A minibinder against the outer membrane lipoprotein Blc

The starting design was a 72-residue minibinder with three helices, set against a loop-rich surface of Blc, an outer membrane lipoprotein from Pseudomonadota. All structures and binding outcomes described here were predicted by computation, and none is an experimental result.

Target sequence: MKALLHLPLALATLTLSTLGMARAPLELVDNLDLERYQGRWYEIALLPNRFQKRCVSDTSALYVLRDDGRVQVTNRCRQEDGRWREAEGIARKADPEGPNAALEVRFAPKWLSWLPFVWGDYRVIALDEDYQYAMVGSDNRKYLWILAREPGLDQRVFDRLRSQAEDQGFDTEKLVMSEHSDAP

Starting binder sequence: SDDDEEDEELREEIREELEDFFEEHGLDTKEEMEELLEELEESYNKYVDVGNGMAAEKFEMGIEVLKEIIAQ

Co-folded model of the target and the binder:
């Protein structure tokens, strides 16, 4: 009657392919609803980057879905001297036949939009069922933002998002928390 | 390194994009390319400090590639 077997499992090395020169595609949110994605999103945390150095606090984005299916983007932040800075841009699907979670964004004037390099990645890789928090990254894993509808985020949710980003190859040890004047 | 190879591939892509843009808009003199460079630099400076680093990085690379073309 019944032998107890401990079978050792030796399948430990299959994850090495995610660290190769050709990166695996990001796993995107399924069925992103751009209408529900509208409104203000506060930056909770980011991988530091040299292009946001002047933004010291209160960084947020406002998204408005246009009739043509593109998204009007208004980014703003507070500078060290206390002044606000804003930039207006437009987002579109990276591939018209592709997923809504694969967007690209430009801030350059429209006549320069013919140049593909003025468009940056906007890949939605996490989003909750109620559209209260999201995570956005770039294909090269150099850029990552954690966003929320409020200027704060529950620690358990943050820890889960960090783990999800780490699983997709982002260097989450470098994540820094964004400052907000109205943080809870 | 692996980042260098990715960057070189992207720079070649951007060079082709600029050459296509030149052809589409009839830009064929150094003076016209310098005017495009001024427009790109002005747009970049308005943009760089408002929080989409991936777009800024590619835009910066585009400016660098255009400078190289002008210098030829």
């Amino acid at each position: 009657m019944k032998a107890l077997l401990h079978l050792p499992l030796a399948l430990a090395t299959l994850t090495l392919s995610t660290l190769g020169m050709a990166r695996a595609p990001l796993e995107l949110v399924d069925n992103l609803d751009l209408e529900r994605y509208q409104g203000r999103w506060y930056e909770i945390a980011l991988l530091p980057n040299r292009f946001q150095k002047r933004c010291v606090s209160d960084t947020s984005a406002l998204y408005v879905l246009r009739d043509d299916g593109r998204v009007q983007v208004t980014n703003r932040c507070r500078q060290e001297d206390g002044r606000w800075r804003e930039a207006e841009g437009i987002a579109r699907k990276a591939d018209p036949e592709g997923p809504n979670a694969a967007l690209e964004v430009r801030f350059a004037p429209k006549w320069l939009s013919w140049l593909p390099f003025v468009w940056g990645d906007y890949r939605v890789i996490a989003l909750d069922e109620d559209y209260q928090y999201a995570m956005v990254g770039s294909d090269n894993r150099k850029y990552l933002w954690i966003l929320a509808r409020e200027p704060g985020l529950d620690q358990r949710v943050f820890d889960r998002l960090r783990s999800q980003a780490e699983d997709q190859g982002f260097d989450t040890e470098k994540l820094v928390m964004s400052e907000h004047s109205d943080a809870p | 390194s692996d980042d260098d190879e990715e960057d070189e591939e992207l720079r070649e892509e951007i060079r082709e994009e600029l050459e296509d843009f030149f052809e589409e808009h009839g830009l064929d003199t150094k003076e016209e390319m310098e005017e495009l460079l001024e427009e790109l630099e002005e747009s970049y400076n308005k943009y760089v400090d408002v929080g989409n680093g991936m777009a800024a990085e590619k835009f910066e690379m585009g400016i660098e590639v255009l400078k190289e073309i002008i210098a030829q």

The binder's first two helices gathered around a hydrophobic stretch of Blc running from Trp111 to Phe117. Binder residues Ile14, Leu18 and Leu40 met the target's Phe117, while Phe21, His25 and Leu36 lay against its Trp111 or Trp114. The loop after helix 2 reached the target strands around Asn75 and Arg85. Helix 3 covered Phe51 and Tyr143 of Blc and formed salt bridges with its Arg50 and Lys142. Each trial was compared with the parent sequence, meaning the best design up to that point.

The first trial put glutamine in place of Glu17, a helix 1 residue that rested on the target's Pro116 and hydrogen-bonded to the backbone of Phe117. The variant ranked better and became the parent sequence. Gln17 made the same contacts, so any explanation is an inference: a neutral amide, able to donate a hydrogen bond as well as accept one, may suit this hydrophobic edge better than a charged carboxylate.

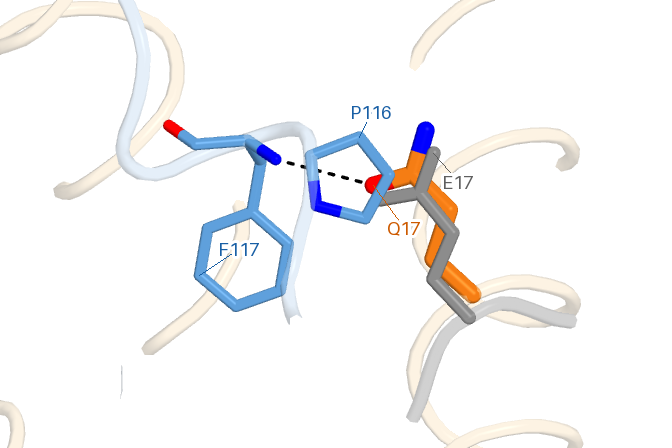
Glutamine (orange) in place of binder Glu17 (gray), with target residues Pro116 and Phe117 in blue. These views use one predicted model apiece and draw its polar contacts as dashes; the text counts only contacts that most of the models share.

Next came asparagine in place of Ile14, one turn earlier, where the isoleucine leaned on Phe117 of Blc. This ranked worse and was dropped. Asn14 still reached the ring, and binder Phe59 gained a backbone hydrogen bond to the same target residue. A small polar amide was probably a poorer partner for the aromatic surface than a branched hydrocarbon.

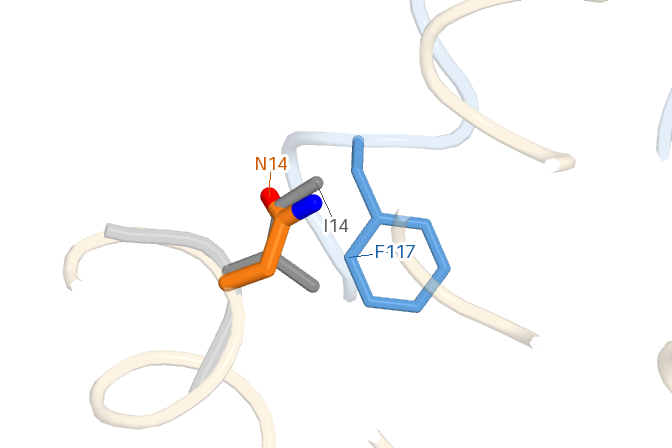
Asparagine in place of binder Ile14, beside the target's Phe117.

The third trial tested valine in place of Phe21, whose ring extended from helix 1 to the target's Trp111, Trp114 and Leu115. The result ranked worse than the parent sequence. Of those three, Val21 kept only Trp114. Some contacts appeared elsewhere, but binder Gln17 lost its hydrogen bond and Leu36 lost touch with the target's Trp111. Valine seemed too short to span the patch.

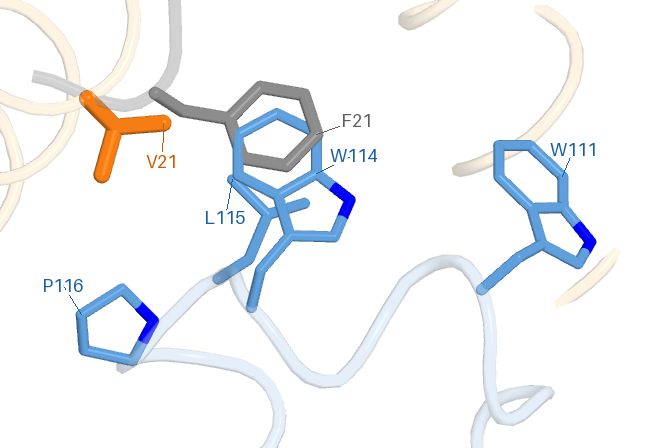
Valine in place of binder Phe21, with Trp111, Trp114, Leu115 and Pro116 of the target.

In the fourth trial, leucine stood in place of Gln17, which had touched the target's Pro116 and bonded to the Phe117 backbone. It ranked far worse, and glutamine stayed. Leu17 still lay on Pro116, but its side chain could not form the hydrogen bond. Binder Phe21 also parted from the target's Trp111 and Leu115, and His25 from Trp114, although new salt bridges formed near the binder's N terminus. The polar link at position 17 may have held helix 1 in register along the whole patch.

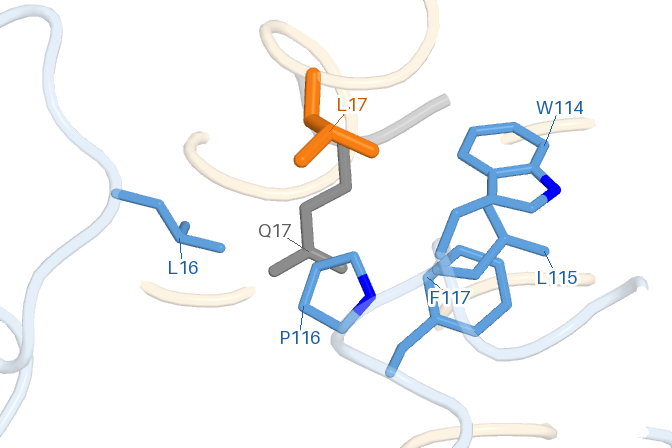
Leucine in place of binder Gln17, with target residues Leu16, Trp114, Leu115, Pro116 and Phe117.

The fifth trial introduced isoleucine in place of Leu18, another helix 1 neighbour of the target's Phe117. The ranking hardly moved, so the parent sequence stood. Ile18 met the same ring, suggesting that either branching pattern supplied enough hydrophobic surface.

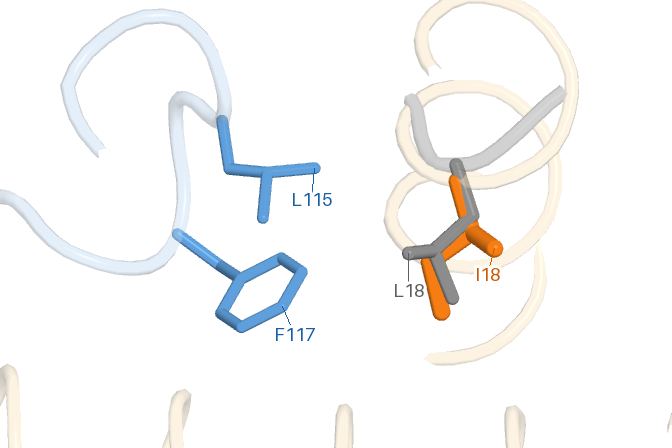
Isoleucine in place of binder Leu18, near Leu115 and Phe117 of Blc.

On helix 3, the sixth trial put aspartate in place of Glu57. The glutamate had lain against the target's Phe51, paired with Lys142 and hydrogen-bonded to Tyr143. This variant ranked about the same and was not retained. Asp57 gave up Phe51 and the salt bridge, but bonded to the target's Asn140 and met Tyr143 through packing and a backbone hydrogen bond. Binder Lys58 lost its bond to the target's Trp119. The shorter acid apparently traded one set of interactions for a comparable one.

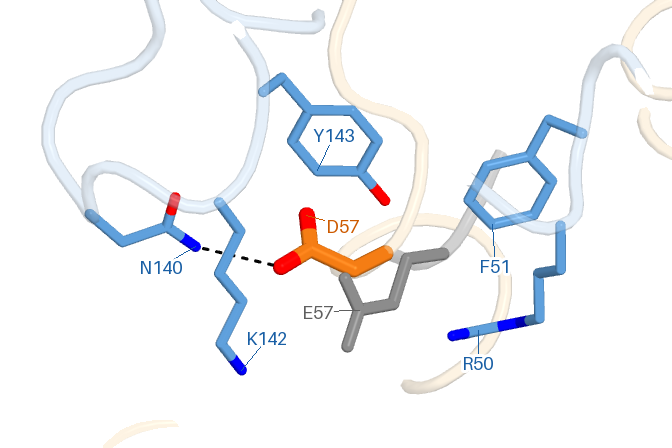
Aspartate in place of binder Glu57, among target residues Arg50, Phe51, Asn140, Lys142 and Tyr143.

The seventh trial used threonine in place of Asp28, in the loop between helices 1 and 2, with no lasting contact to Blc. It ranked better, and Thr28 joined Gln17 in the parent sequence. The threonine made no stable target contact either. Elsewhere, binder Asn52 settled on the target's Phe107, while Asp49 lost its salt bridge to Arg85 and Val50 its backbone bond to Asn75. These shifts do not readily explain the gain, which might have come from an effect on the binder's own fold.

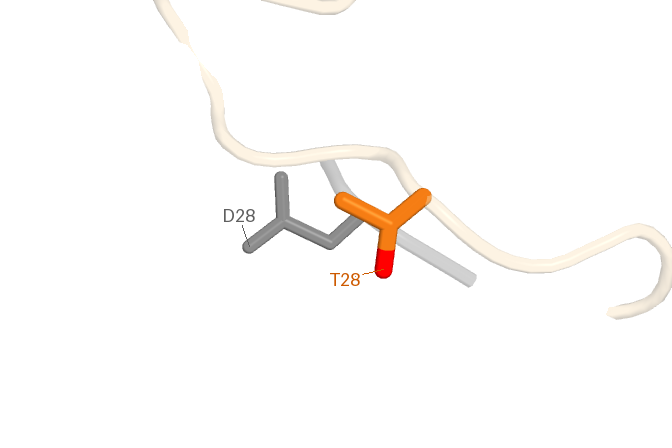
Threonine in place of binder Asp28, with no target residue near enough to be drawn.

The eighth trial put glutamate in place of Phe21, the ring lying across Trp111, Trp114 and Leu115 of Blc. The design ranked worse and was set aside. Glu21 touched the target's Trp114 and Pro116, but the hydrogen bond from binder Gln17 disappeared, as did the contact of Leu36 with the target's Trp111. Losing the broad ring was a likely cost, perhaps compounded by bringing a charge among hydrophobic side chains.

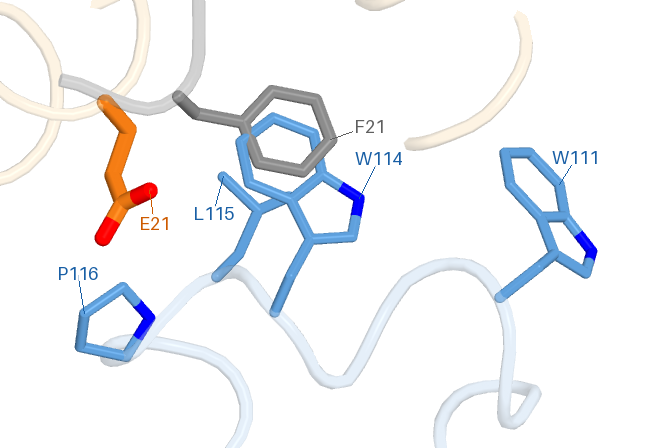
Glutamate in place of binder Phe21, with the target's Trp111, Trp114, Leu115 and Pro116.

For the ninth trial, the mutation was threonine in place of Phe59, which sat on helix 3 against the target's Ala108 and Val118. This one ranked better and was carried forward. Thr59 only grazed Phe117 and Val118 of Blc. Binder Asp49 regained its salt bridge to the target's Arg85 and its contact with Arg54, and Lys46 added a backbone bond to Arg85. Meanwhile, binder Tyr47 lost its hydrogen bonds to the backbone of the target's Phe107 and Ala108, along with its packing on Ala108. Removing the bulky ring may have let the binder settle toward Arg85, though the contacts alone leave the cause uncertain.

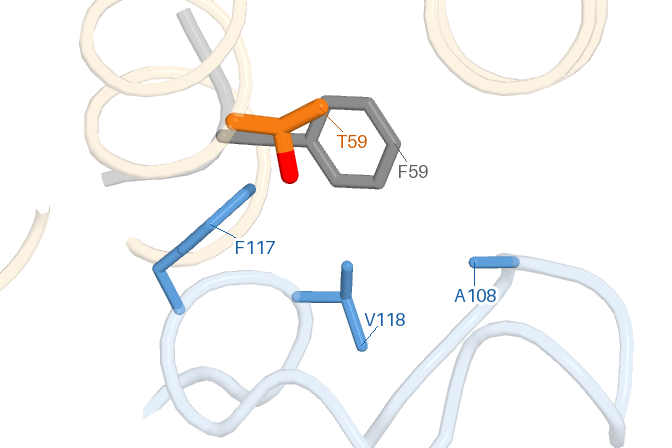
Threonine in place of binder Phe59, with target residues Ala108, Phe117 and Val118.

The tenth trial examined phenylalanine in place of Glu6, early in helix 1, which by then formed a salt bridge with the target's Arg23. It ranked roughly level with the parent sequence and went no further. Phe6 rested on the target's Asn140 instead, so one peripheral contact seems to have offset the loss of another.

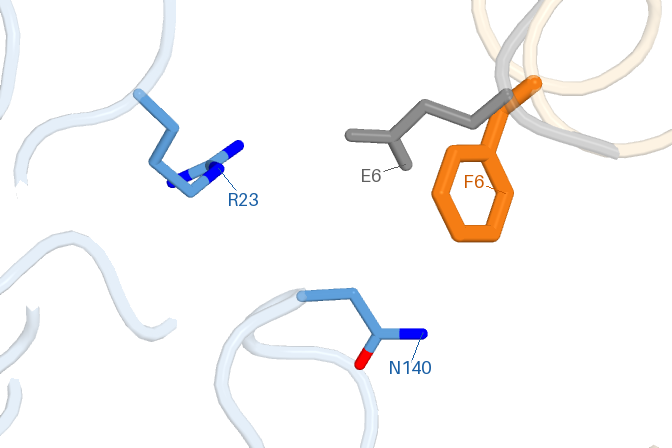
Phenylalanine in place of binder Glu6, with Arg23 and Asn140 of the target.

Leucine in place of Phe21 was the eleventh trial, at the site facing the target's Trp111, Trp114 and Leu115. It ranked worse, leaving phenylalanine in the parent sequence. Leu21 reached only Trp114. Binder Leu27 and Glu39 found new contacts nearby, but Gln17 lost its hydrogen bond and Leu36 came away from the target's Trp111. Valine and glutamate had brought those same two losses, which suggests that the position needed the breadth of the aromatic ring and that hydrophobicity alone was insufficient.

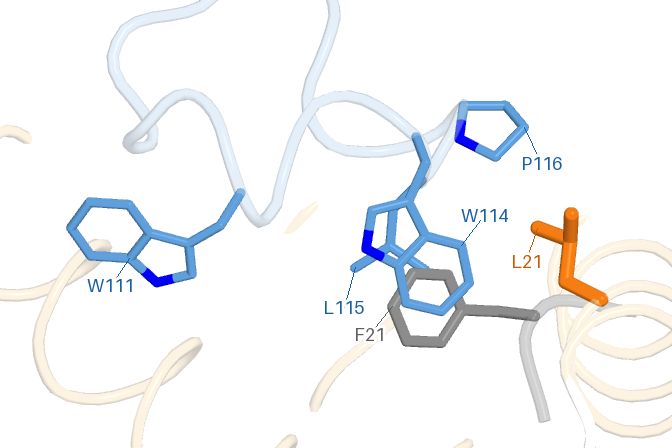
Leucine in place of binder Phe21, alongside target residues Trp111, Trp114, Leu115 and Pro116.

The twelfth trial put methionine in place of Tyr47, at the end of helix 2, where the tyrosine lay against Phe107 of Blc. The ranking was essentially unchanged, and tyrosine was kept. Met47 met the target's Val118 instead, and binder Tyr44 picked up Phe51, while Lys46 lost its bond to Arg85 and Glu57 its packing on Tyr143. The flexible side chain probably found a hydrophobic partner of similar worth.

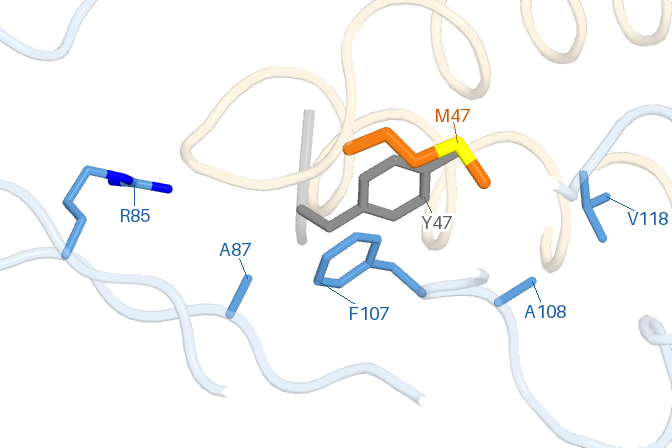
Methionine in place of binder Tyr47, with the target's Arg85, Ala87, Phe107, Ala108 and Val118.

In the thirteenth trial, phenylalanine went in place of His25, which touched the target's Trp114 from the end of helix 1. The two sequences ranked about equally, so histidine remained. Phe25 lay on the same tryptophan, and binder Ser43 gained a contact with the target's Pro109. Either ring appeared adequate here.

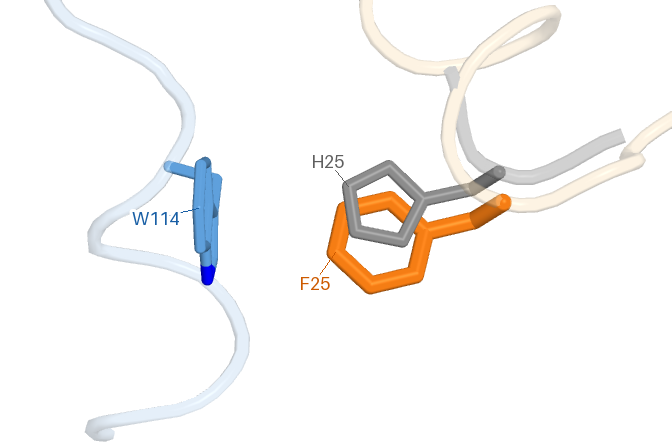
Phenylalanine in place of binder His25, next to Trp114 of Blc.

The fourteenth trial reversed a charge on helix 2, with glutamate in place of Lys46, whose backbone hydrogen-bonded to the target's Arg85. It made no appreciable difference to the ranking and was not adopted. Glu46 kept the bond, as one would expect of a main-chain interaction, and formed no salt bridge with the arginine.

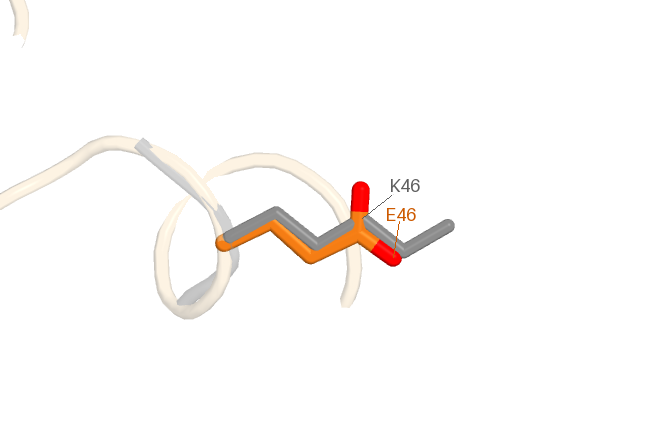
Glutamate in place of binder Lys46, with no target residue drawn.

The fifteenth trial put tyrosine in place of Glu24, a helix 1 residue that only brushed the target's Trp114. The variant ranked alongside the parent sequence and did not replace it. Tyr24 settled on Trp114 as binder His25 lost contact with it, so the new ring probably just took over its neighbour's role.

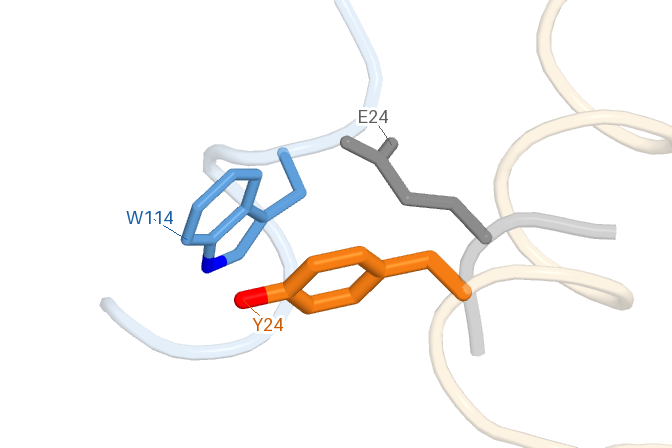
Tyrosine in place of binder Glu24, beside the target's Trp114.

The best design overall was the one from the ninth trial, carrying glutamine in place of Glu17, threonine in place of Asp28 and threonine in place of Phe59. It ranked far better than the start, and its interface was predicted with confidence.

Final binder sequence: SDDDEEDEELREEIREQLEDFFEEHGLTTKEEMEELLEELEESYNKYVDVGNGMAAEKTEMGIEVLKEIIAQ

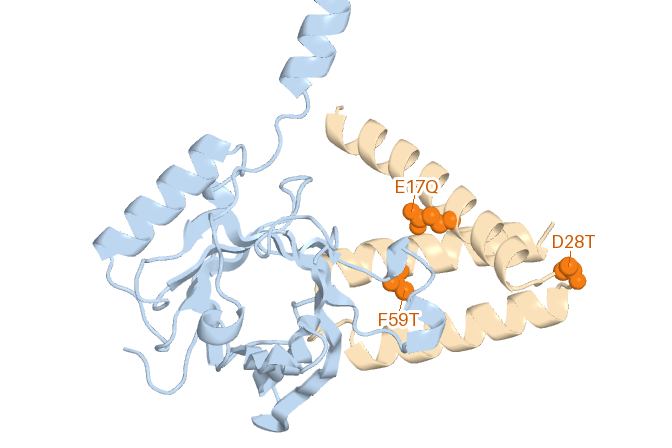
The final complex, with Blc in pale blue, the binder in pale orange and the side chains of Gln17, Thr28 and Thr59 as orange spheres.

Taken together, the predictions favored a binder that covered the Trp111 to Phe117 stretch of Blc with hydrophobic side chains and pinned it with a hydrogen bond. On helix 1, that meant phenylalanine at position 21, aliphatic residues at 14 and 18 against the target's Phe117, and glutamine at 17 to reach the target backbone. They also preferred threonine to aspartate at 28 and to phenylalanine at 59, although neither threonine made much contact. Binder residues 48 to 52 and helix 3 supplied much of the remaining modelled interface, with Asp49, Glu57 and Glu60 facing the target's Arg85, Lys142 and Arg50. Binder positions 6, 18, 24, 25, 46, 47 and 57 each tolerated the one substitution tried, without gain. The changes to avoid, by these predictions, were a smaller or charged residue at 21, a small polar one at 14 and, above all, a side chain at 17 that could not hydrogen-bond.